# Editing a nanobody against the repressor AseR

The target is the HTH-type transcriptional repressor AseR from Alteromonadales.

Target sequence: MTSQLTPIGLFKSLSDPIRLSIVMLLIAEKELCVCEFTEALDEIQPKISRNLALLKTAGLVVNRRQGQWIYYSINTQLPSWAKTVLSETYNGNKALVAGPLAKLNLVGKNEDRPQILCCGSTK

Starting nanobody, numbered sequentially along the chain: QLQLVESGGGLVQAGGSLRLSCTASGSTEVMGWFRQGPGKEREFVAYIRVKDGRTYYADSVKGRFTISRDNAKNTLYLQMNSLKSEDTAVYYCAAIGASPEDTEVVWGKGTRVTVSS

Modelled complex:
């Protein structure tokens, strides 16, 4: 009883700069939390959270809890045509997220970043 | 091409203070301090966003170290107070340039800090 992802649904989800960047980051990093997206994309958390919710409703991303953190990742149940669209979009357009990825890698590895970015901010 | 020059390292007694500086040759989007102790991997110390001044710290230095930036001089600072022997390391400045084409982390050469008992 899983809702079917349509091509129009996929492309509508991706035709937003923030949602496209979120998805491209998840292809590159496998999983990230909200604070990592806000830092990488230089956006406020309500905007990131809203777009993650839209991507989750569309079936493109899933989340899981690990300890005190909620991680988002690409839905592994996507049909192969959709996975191919996402991977080819990333492979041909890595520049879209190269700067954002550099910012995340400056802070450290994925497992360390949530503690620093979500809990460590002063202001 | 963005370049970073650190200064201010030296020998200091435990409990003492030291201030590190890092001057950037161009505009930066983010800057940070890292350190590498003897026989250890390079580790995150502190990070600042240039746009709004938001800061982040490693747990091991919270309350003792303060990162700050002078935007006019394009200079990053690390004020290190209550120094401990485990703070002994080479301290590196790191940055990402502000242009859309700036997609790699740039590192300084490092400045040595030795904390003696």
């Amino acid at each position: 009883m899983t809702s079917q992802l349509t091509p129009i649904g996929l492309f509508k989800s991706l035709s937003d700069p923030i949602r496209l960047s979120i998805v491209m980051l998840l292809i590159a990093e496998k999983e990230l939390c909200v604070c990592e997206f806000t830092e990488a994309l230089d956006e406020i958390q309500p905007k990131i959270s809203r777009n993650l919710a839209l991507l989750k409703t569309a079936g493109l991303v899933v989340n899981r809890r690990q300890g005190q953190w909620i991680y988002y990742s690409i839905n592994t149940q996507l049909p192969s045509w959709a996975k191919t669209v996402l991977s080819e979009t990333y492979n041909g357009n890595k520049a879209l997220v190269a700067g954002p990825l550099a910012k995340l890698n400056l802070v450290g590895k994925n497992e360390d970043r949530p503690q620093i970015l979500c809990c460590g901010s002063t202001k | 091409q963005l370049q970073l020059v650190e200064s201010g390292g030296g020998l200091v007694q435990a409990g003492g203070s030291l201030r590190l500086s890092c001057t950037a040759s161009g505009s930066t989007e983010v800057m940070g301090w890292f350190r590498q102790g003897p026989g250890k991997e390079r580790e995150f110390v502190a990070y600042i966003r240039v746009k709004d001044g938001r800061t982040y710290y490693a747990d091991s230095v919270k309350g003792r170290f303060t990162i700050s930036r002078d935007n006019a001089k394009n200079t990053l600072y690390l004020q290190m107070n209550s120094l401990k022997s485990e703070d002994t390391a080479v301290y590196y400045c790191a940055a990402i340039g502000a242009s859309p084409e700036d997609t790699e982390v740039v590192w300084g050469k490092g400045t040595r800090v030795t904390v003696s008992s």

Every structure and binding effect described here is computed, not measured.

1. The first variant puts Y47→F and Y56→F into the starting design, our initial template. Both tyrosines hydrogen-bond to target E39, with Y47 also lying against target L106 and V107, and Y56 against I116, L117 and S121. The predicted result is a large setback. No reliable pose emerges, but removing both hydroxyls at once may leave the E39 carboxylate short of partners.

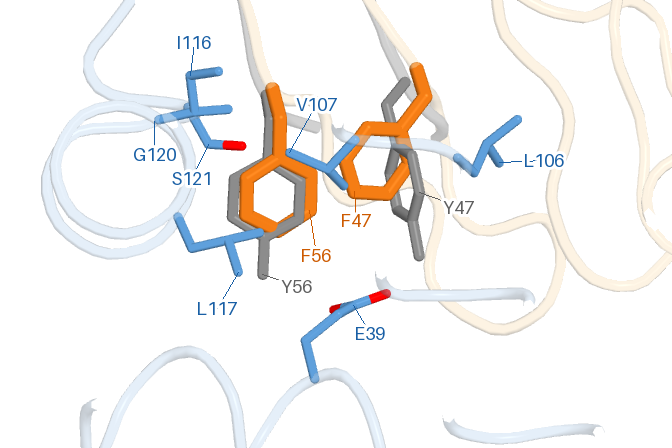
Y47→F and Y56→F, with old side chains in gray, new ones in orange, and target residues including E39, L106 and I116 in blue. The close-ups each come from a single predicted structure, whose polar contacts are dashed; the discussion ignores those that don't recur across predictions.

2. Next come R54→L, T55→S and Y56→F, at residues that hydrogen-bond to target S121, T122 and E39, respectively. When you put these into the binder, predicted affinity roughly holds, and the template stays. L54 rests on S121, S55 keeps only the backbone bond to T122, and F56 lets go of E39 while still covering I116 and L117. The lost hydrogen bonds seem dispensable, at least with binder Y47 intact.

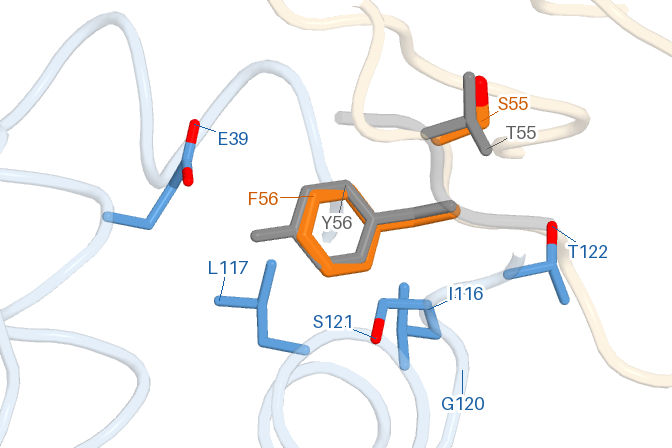
Y56→F and T55→S beside target E39, I116, L117, S121 and T122.

3. This variant combines V30→T, R49→K and I96→R. In the template, V30 touches target K103, R49 forms a salt bridge with target E39, and I96 sits on target A102 and K103. Engagement with the target is predicted to fade sharply. The binder cannot be placed with confidence. One suspect is R96, which brings a positive charge to a spot beside the target's lysine.

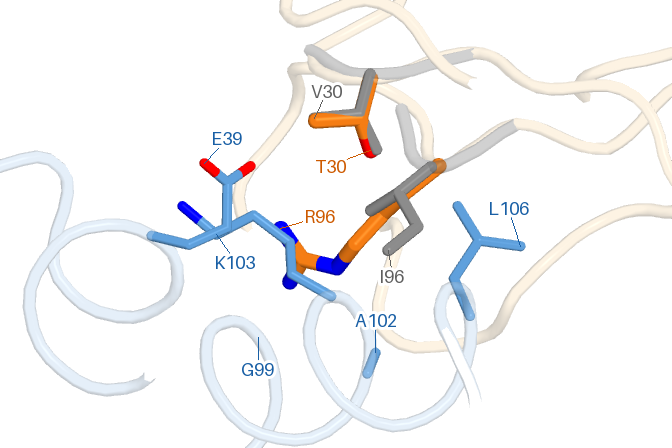
I96→R and V30→T, overlaid on the template's pose, near target E39, A102 and K103.

4. T103→V changes a binder threonine that lies against target A98 and G99. With this edit, the binder is expected to bind about as tightly, and the template is unchanged. Valine has nearly the same shape and makes the same contacts, which suggests that this stretch of helix has little use for the hydroxyl.

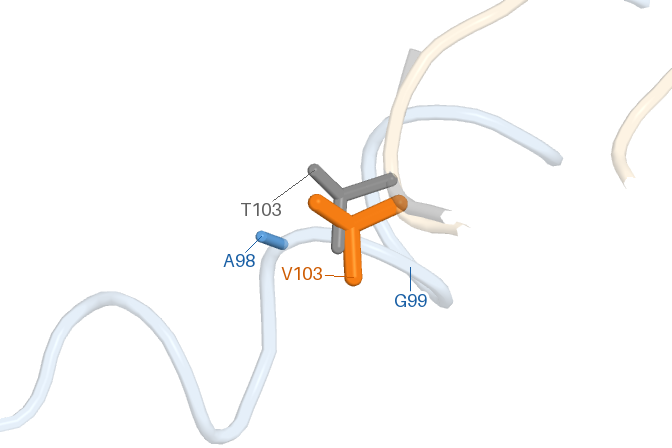
T103→V opposite target A98 and G99.

5. Here Y47→H is paired with V105→I. Binder Y47 hydrogen-bonds to target E39 and leans on E39, L106 and V107, while binder V105 touches L106. The pair is predicted to improve binding and becomes the template. H47 keeps the hydrogen bond and the L106 and V107 contacts, and I105 extends to target N105. Elsewhere, binder V30 meets L106 and binder E41 forms a salt bridge with target K109, though some other contacts lapse. A smaller polar ring and a longer aliphatic chain may seat the binder better, but neither edit is tested alone.

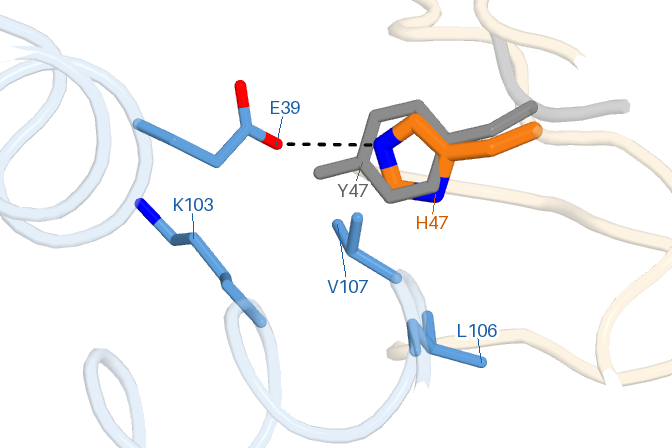
Y47→H among target E39, K103, L106 and V107.

6. D52→P, R54→S and I96→E go in together. Binder D52 grazes target K123, R54 rests against it, and I96 covers target A102, K103 and L106. In sum, the prediction is a major setback. There is no dependable pose to inspect. Burying a carboxylate at 96 could be costly, and the proline might also distort its loop.

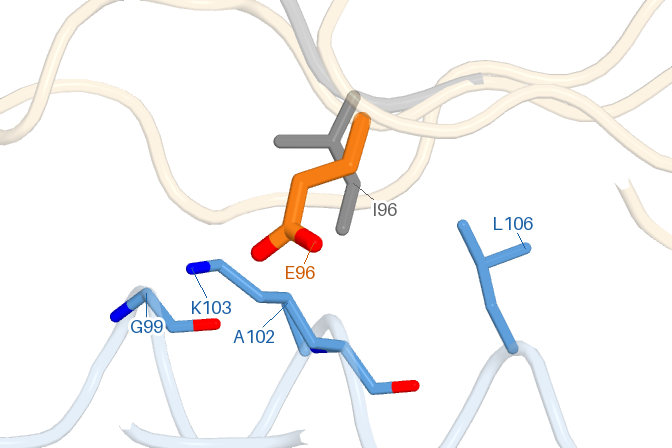
I96→E, superimposed on the template's pose, with target G99, A102, K103 and L106.

7. V30→R replaces a binder valine that touches target L106. When you make this edit, computed affinity rises, and R30 joins the template. The arginine forms salt bridges with target E39 and D42, hydrogen-bonds to the E39 backbone, and lies along target K103 despite their like charges. Binder R49 and K51 lose their bridges to D42, and Y56 replaces H47 in bonding to E39. The gain probably comes from a long cationic side chain reaching this acidic patch.

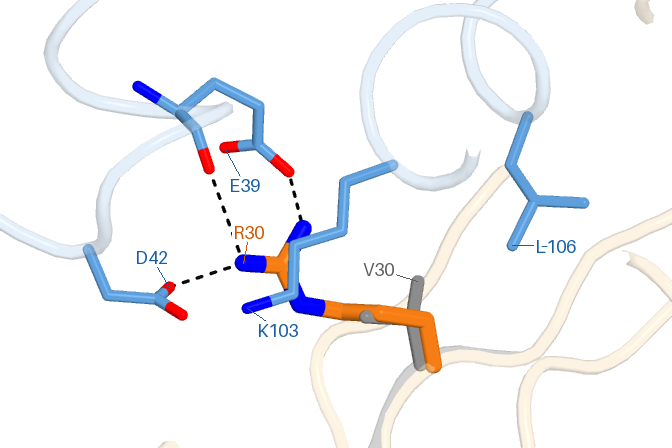
V30→R with target E39, D42, K103 and L106.

8. R54→A trims a binder arginine that only brushes target G120 and S121. The variant's modelled engagement remains about steady, so the template keeps R54. The alanine skims target S121 and K123, and the E39 hydrogen bond passes from binder Y56 back to H47. Position 54 appears to contribute little.

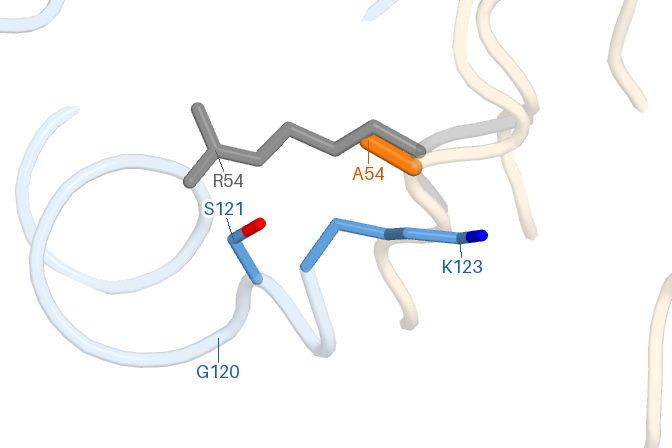
R54→A near target G120, S121 and K123.

9. Now take R49→H, I96→L and T103→V. Binder R49 pairs with target E39, I96 contacts target A102, K103 and L106, and T103 lies on target A98 and G99. With these edits, the binder is expected to bind more tightly, and all three enter the template. H49 hydrogen-bonds to E39 as binder Y56 releases it, L96 keeps A102 and K103, and V103 keeps the threonine's contacts. Since T103→V was neutral earlier, 49 and 96 are the likelier sources. Perhaps histidine suffices at E39 now that binder R30 supplies the charge.

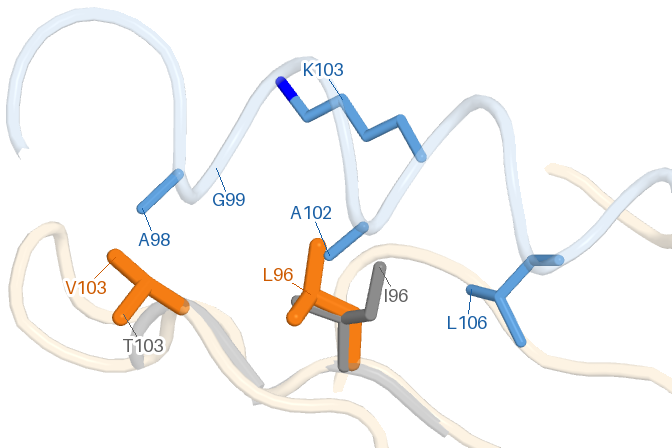
I96→L and T103→V along target A98, G99, A102, K103 and L106.

10. This variant carries E29→S, R30→Y and R54→S. Binder E29 bridges to target K103 but sits near the like-charged D42, R30 pairs with target E39 and D42, and R54 has no stable partner. The combination is predicted to impair binding severely. Y30 still lies on target K103 and L106, but the serines make only glancing contact, and binder E41 parts from target K109. The lost salt bridges are a plausible cause.

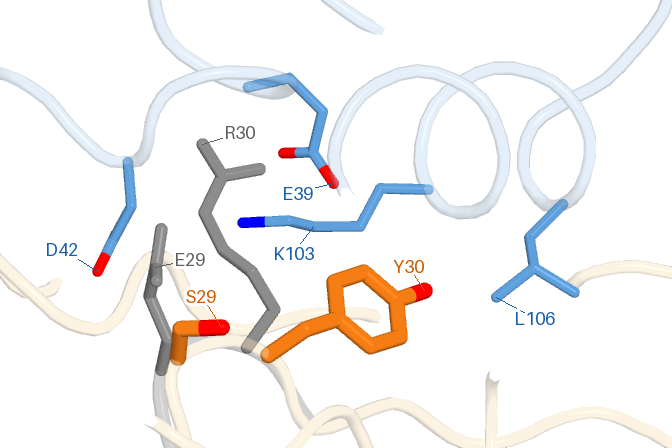
R30→Y and E29→S near target E39, D42 and K103, with the template overlaid on the variant's pose.

11. I105→W enlarges a binder residue nestled against target A102, N105 and L106. The computed verdict is a large setback. Tryptophan gains a hydrogen bond to the A102 backbone but loses N105, and binder R30 comes off L106. These modest changes hardly explain so large a drop, though the rigid ring may fit the helix poorly.

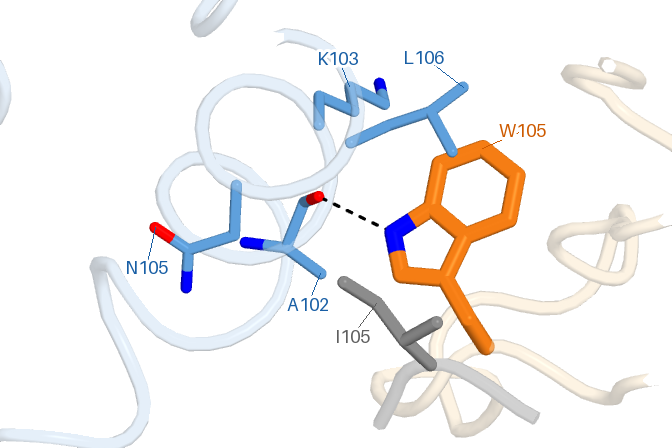
I105→W against target A102, K103, N105 and L106.

12. Y56→R and L96→R replace a tyrosine lying on target I116 and L117 and a leucine lying on target A102 and K103. When you introduce both, predicted affinity falls steeply. No trustworthy pose results. Both sites offer largely nonpolar packing, so either charge could be responsible.

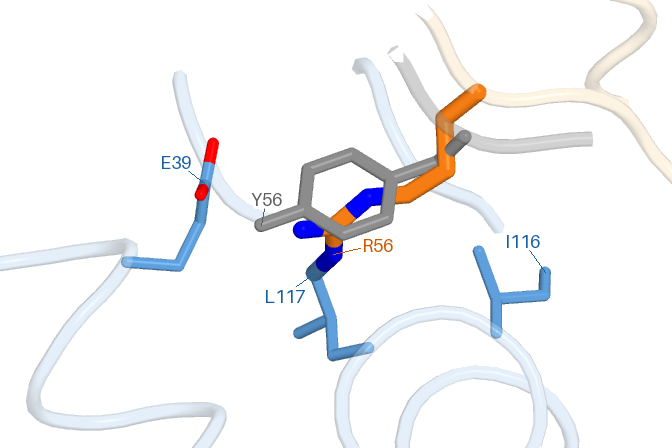
Y56→R with target E39, I116 and L117.

13. R30→Y comes with Y56→F. Binder R30 holds target E39 and D42, while Y56 covers target I116 and L117. This variant's engagement is expected to weaken greatly. Y30 hydrogen-bonds to target K103, which loses its salt bridge to binder E29, and F56 slips off I116 onto L117 and S121. Because an earlier template tolerated F56, suspicion falls mainly on losing the arginine.

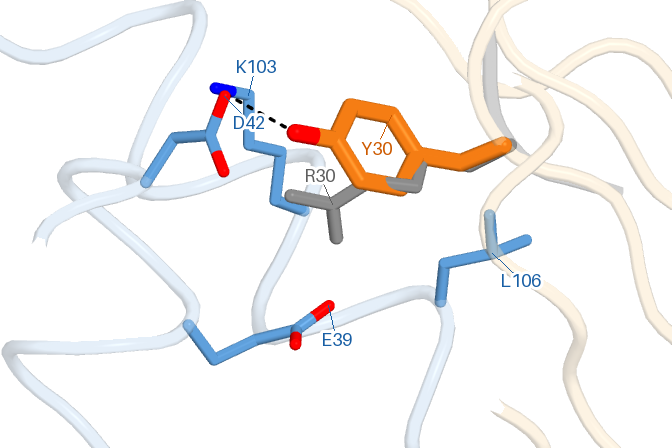
R30→Y beside target E39, D42, K103 and L106.

14. A95→L and V103→A enlarge one binder residue and shrink another. A95 scarcely reaches target L106, and V103 rests on target A98 and G99. With these edits, the binder is expected to bind far less tightly. Its placement is too uncertain to show why, but leucine might crowd its neighbours, or alanine leave a gap against the helix.

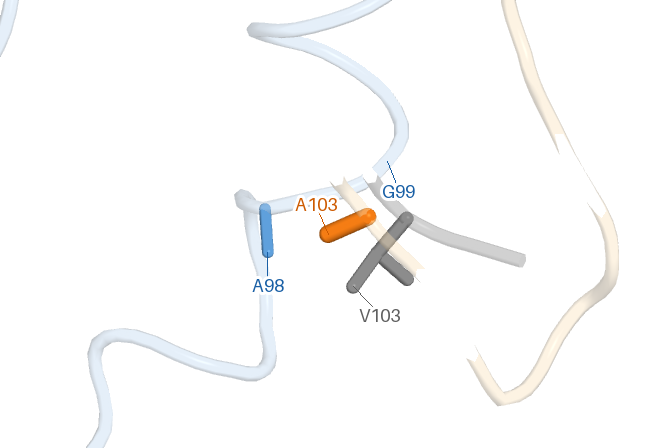
V103→A, laid over the template's pose, opposite target A98 and G99.

15. R30→Y, H49→R and V103→T are made together. Binder R30 bridges target E39 and D42, H49 hydrogen-bonds to E39, and V103 touches target A98 and G99. The set is predicted to impair binding badly. Y30 hydrogen-bonds to E39, binder R49 and K51 bridge to E39 and D42 respectively, and T103 keeps the valine's contacts. With the acids still paired, the cause is unclear, although binder F44 and H47 both leave target L106.

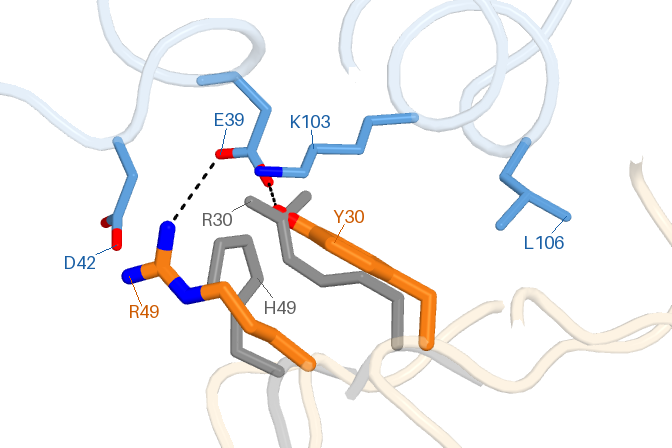
R30→Y and H49→R with target E39, D42, K103 and L106.

16. R30→Y and H49→R are made with binder V103 retained, again replacing the arginine at target E39 and D42 and the histidine at E39. The predicted outcome is a large setback. The acids find the same partners as in the previous variant, while binder F44 leaves target L106 and L96 leaves target K103. The loss therefore does not require V103→T, and charges at binder 49 and 51 apparently cannot stand in for R30.

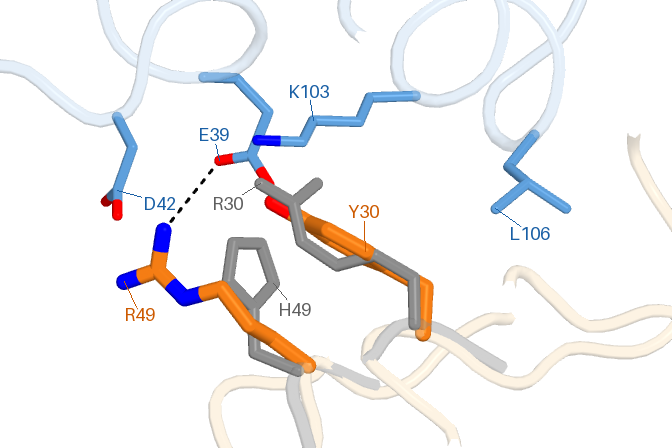
R30→Y and H49→R facing target E39, D42, K103 and L106.

The best design is variant 9, which carries V30→R, Y47→H, R49→H, I96→L, T103→V and V105→I. It is predicted to bind far better than the starting nanobody, and its interface is modelled with confidence.

Final sequence: QLQLVESGGGLVQAGGSLRLSCTASGSTERMGWFRQGPGKEREFVAHIHVKDGRTYYADSVKGRFTISRDNAKNTLYLQMNSLKSEDTAVYYCAALGASPEDVEIVWGKGTRVTVSS

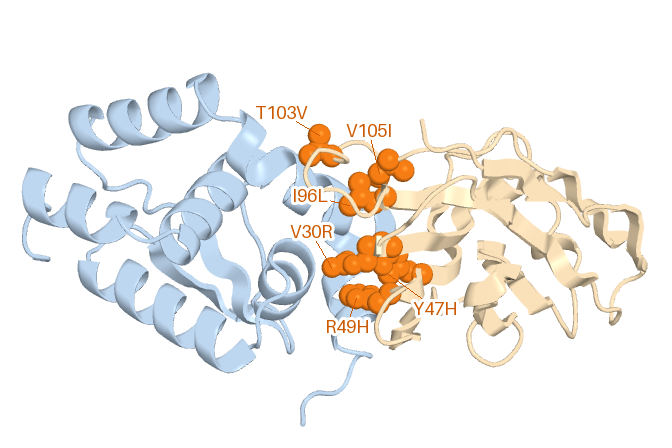
The whole final complex, with the target in pale blue, the binder in pale orange, and side chains that differ from the start as orange spheres.

Against AseR, the predictions favor polar partners for the target's acidic patch and closely fitting side chains around its L106. Target E39 and D42 are best served by arginine at binder 30, the one gain traced to a single edit, with histidine at 49 bonding to E39. Binder F34, F44 and H47 bring rings against L106, and Y56 covers target I116 and L117. Medium-sized aliphatic residues at binder 96, 103 and 105 suit the target helix from A98 to L106, though threonine also serves at 103. Binder E29, E41 and D59 add polar links to target K103, K109 and Q115, while position 54 appears tolerant.

The predictions argue directly against tryptophan at binder 105, and against phenylalanine at both 47 and 56. Tyrosine at 30 and a charge at 96 also look worth avoiding: each is tried only alongside other edits, but every variant carrying either is predicted to bind far worse.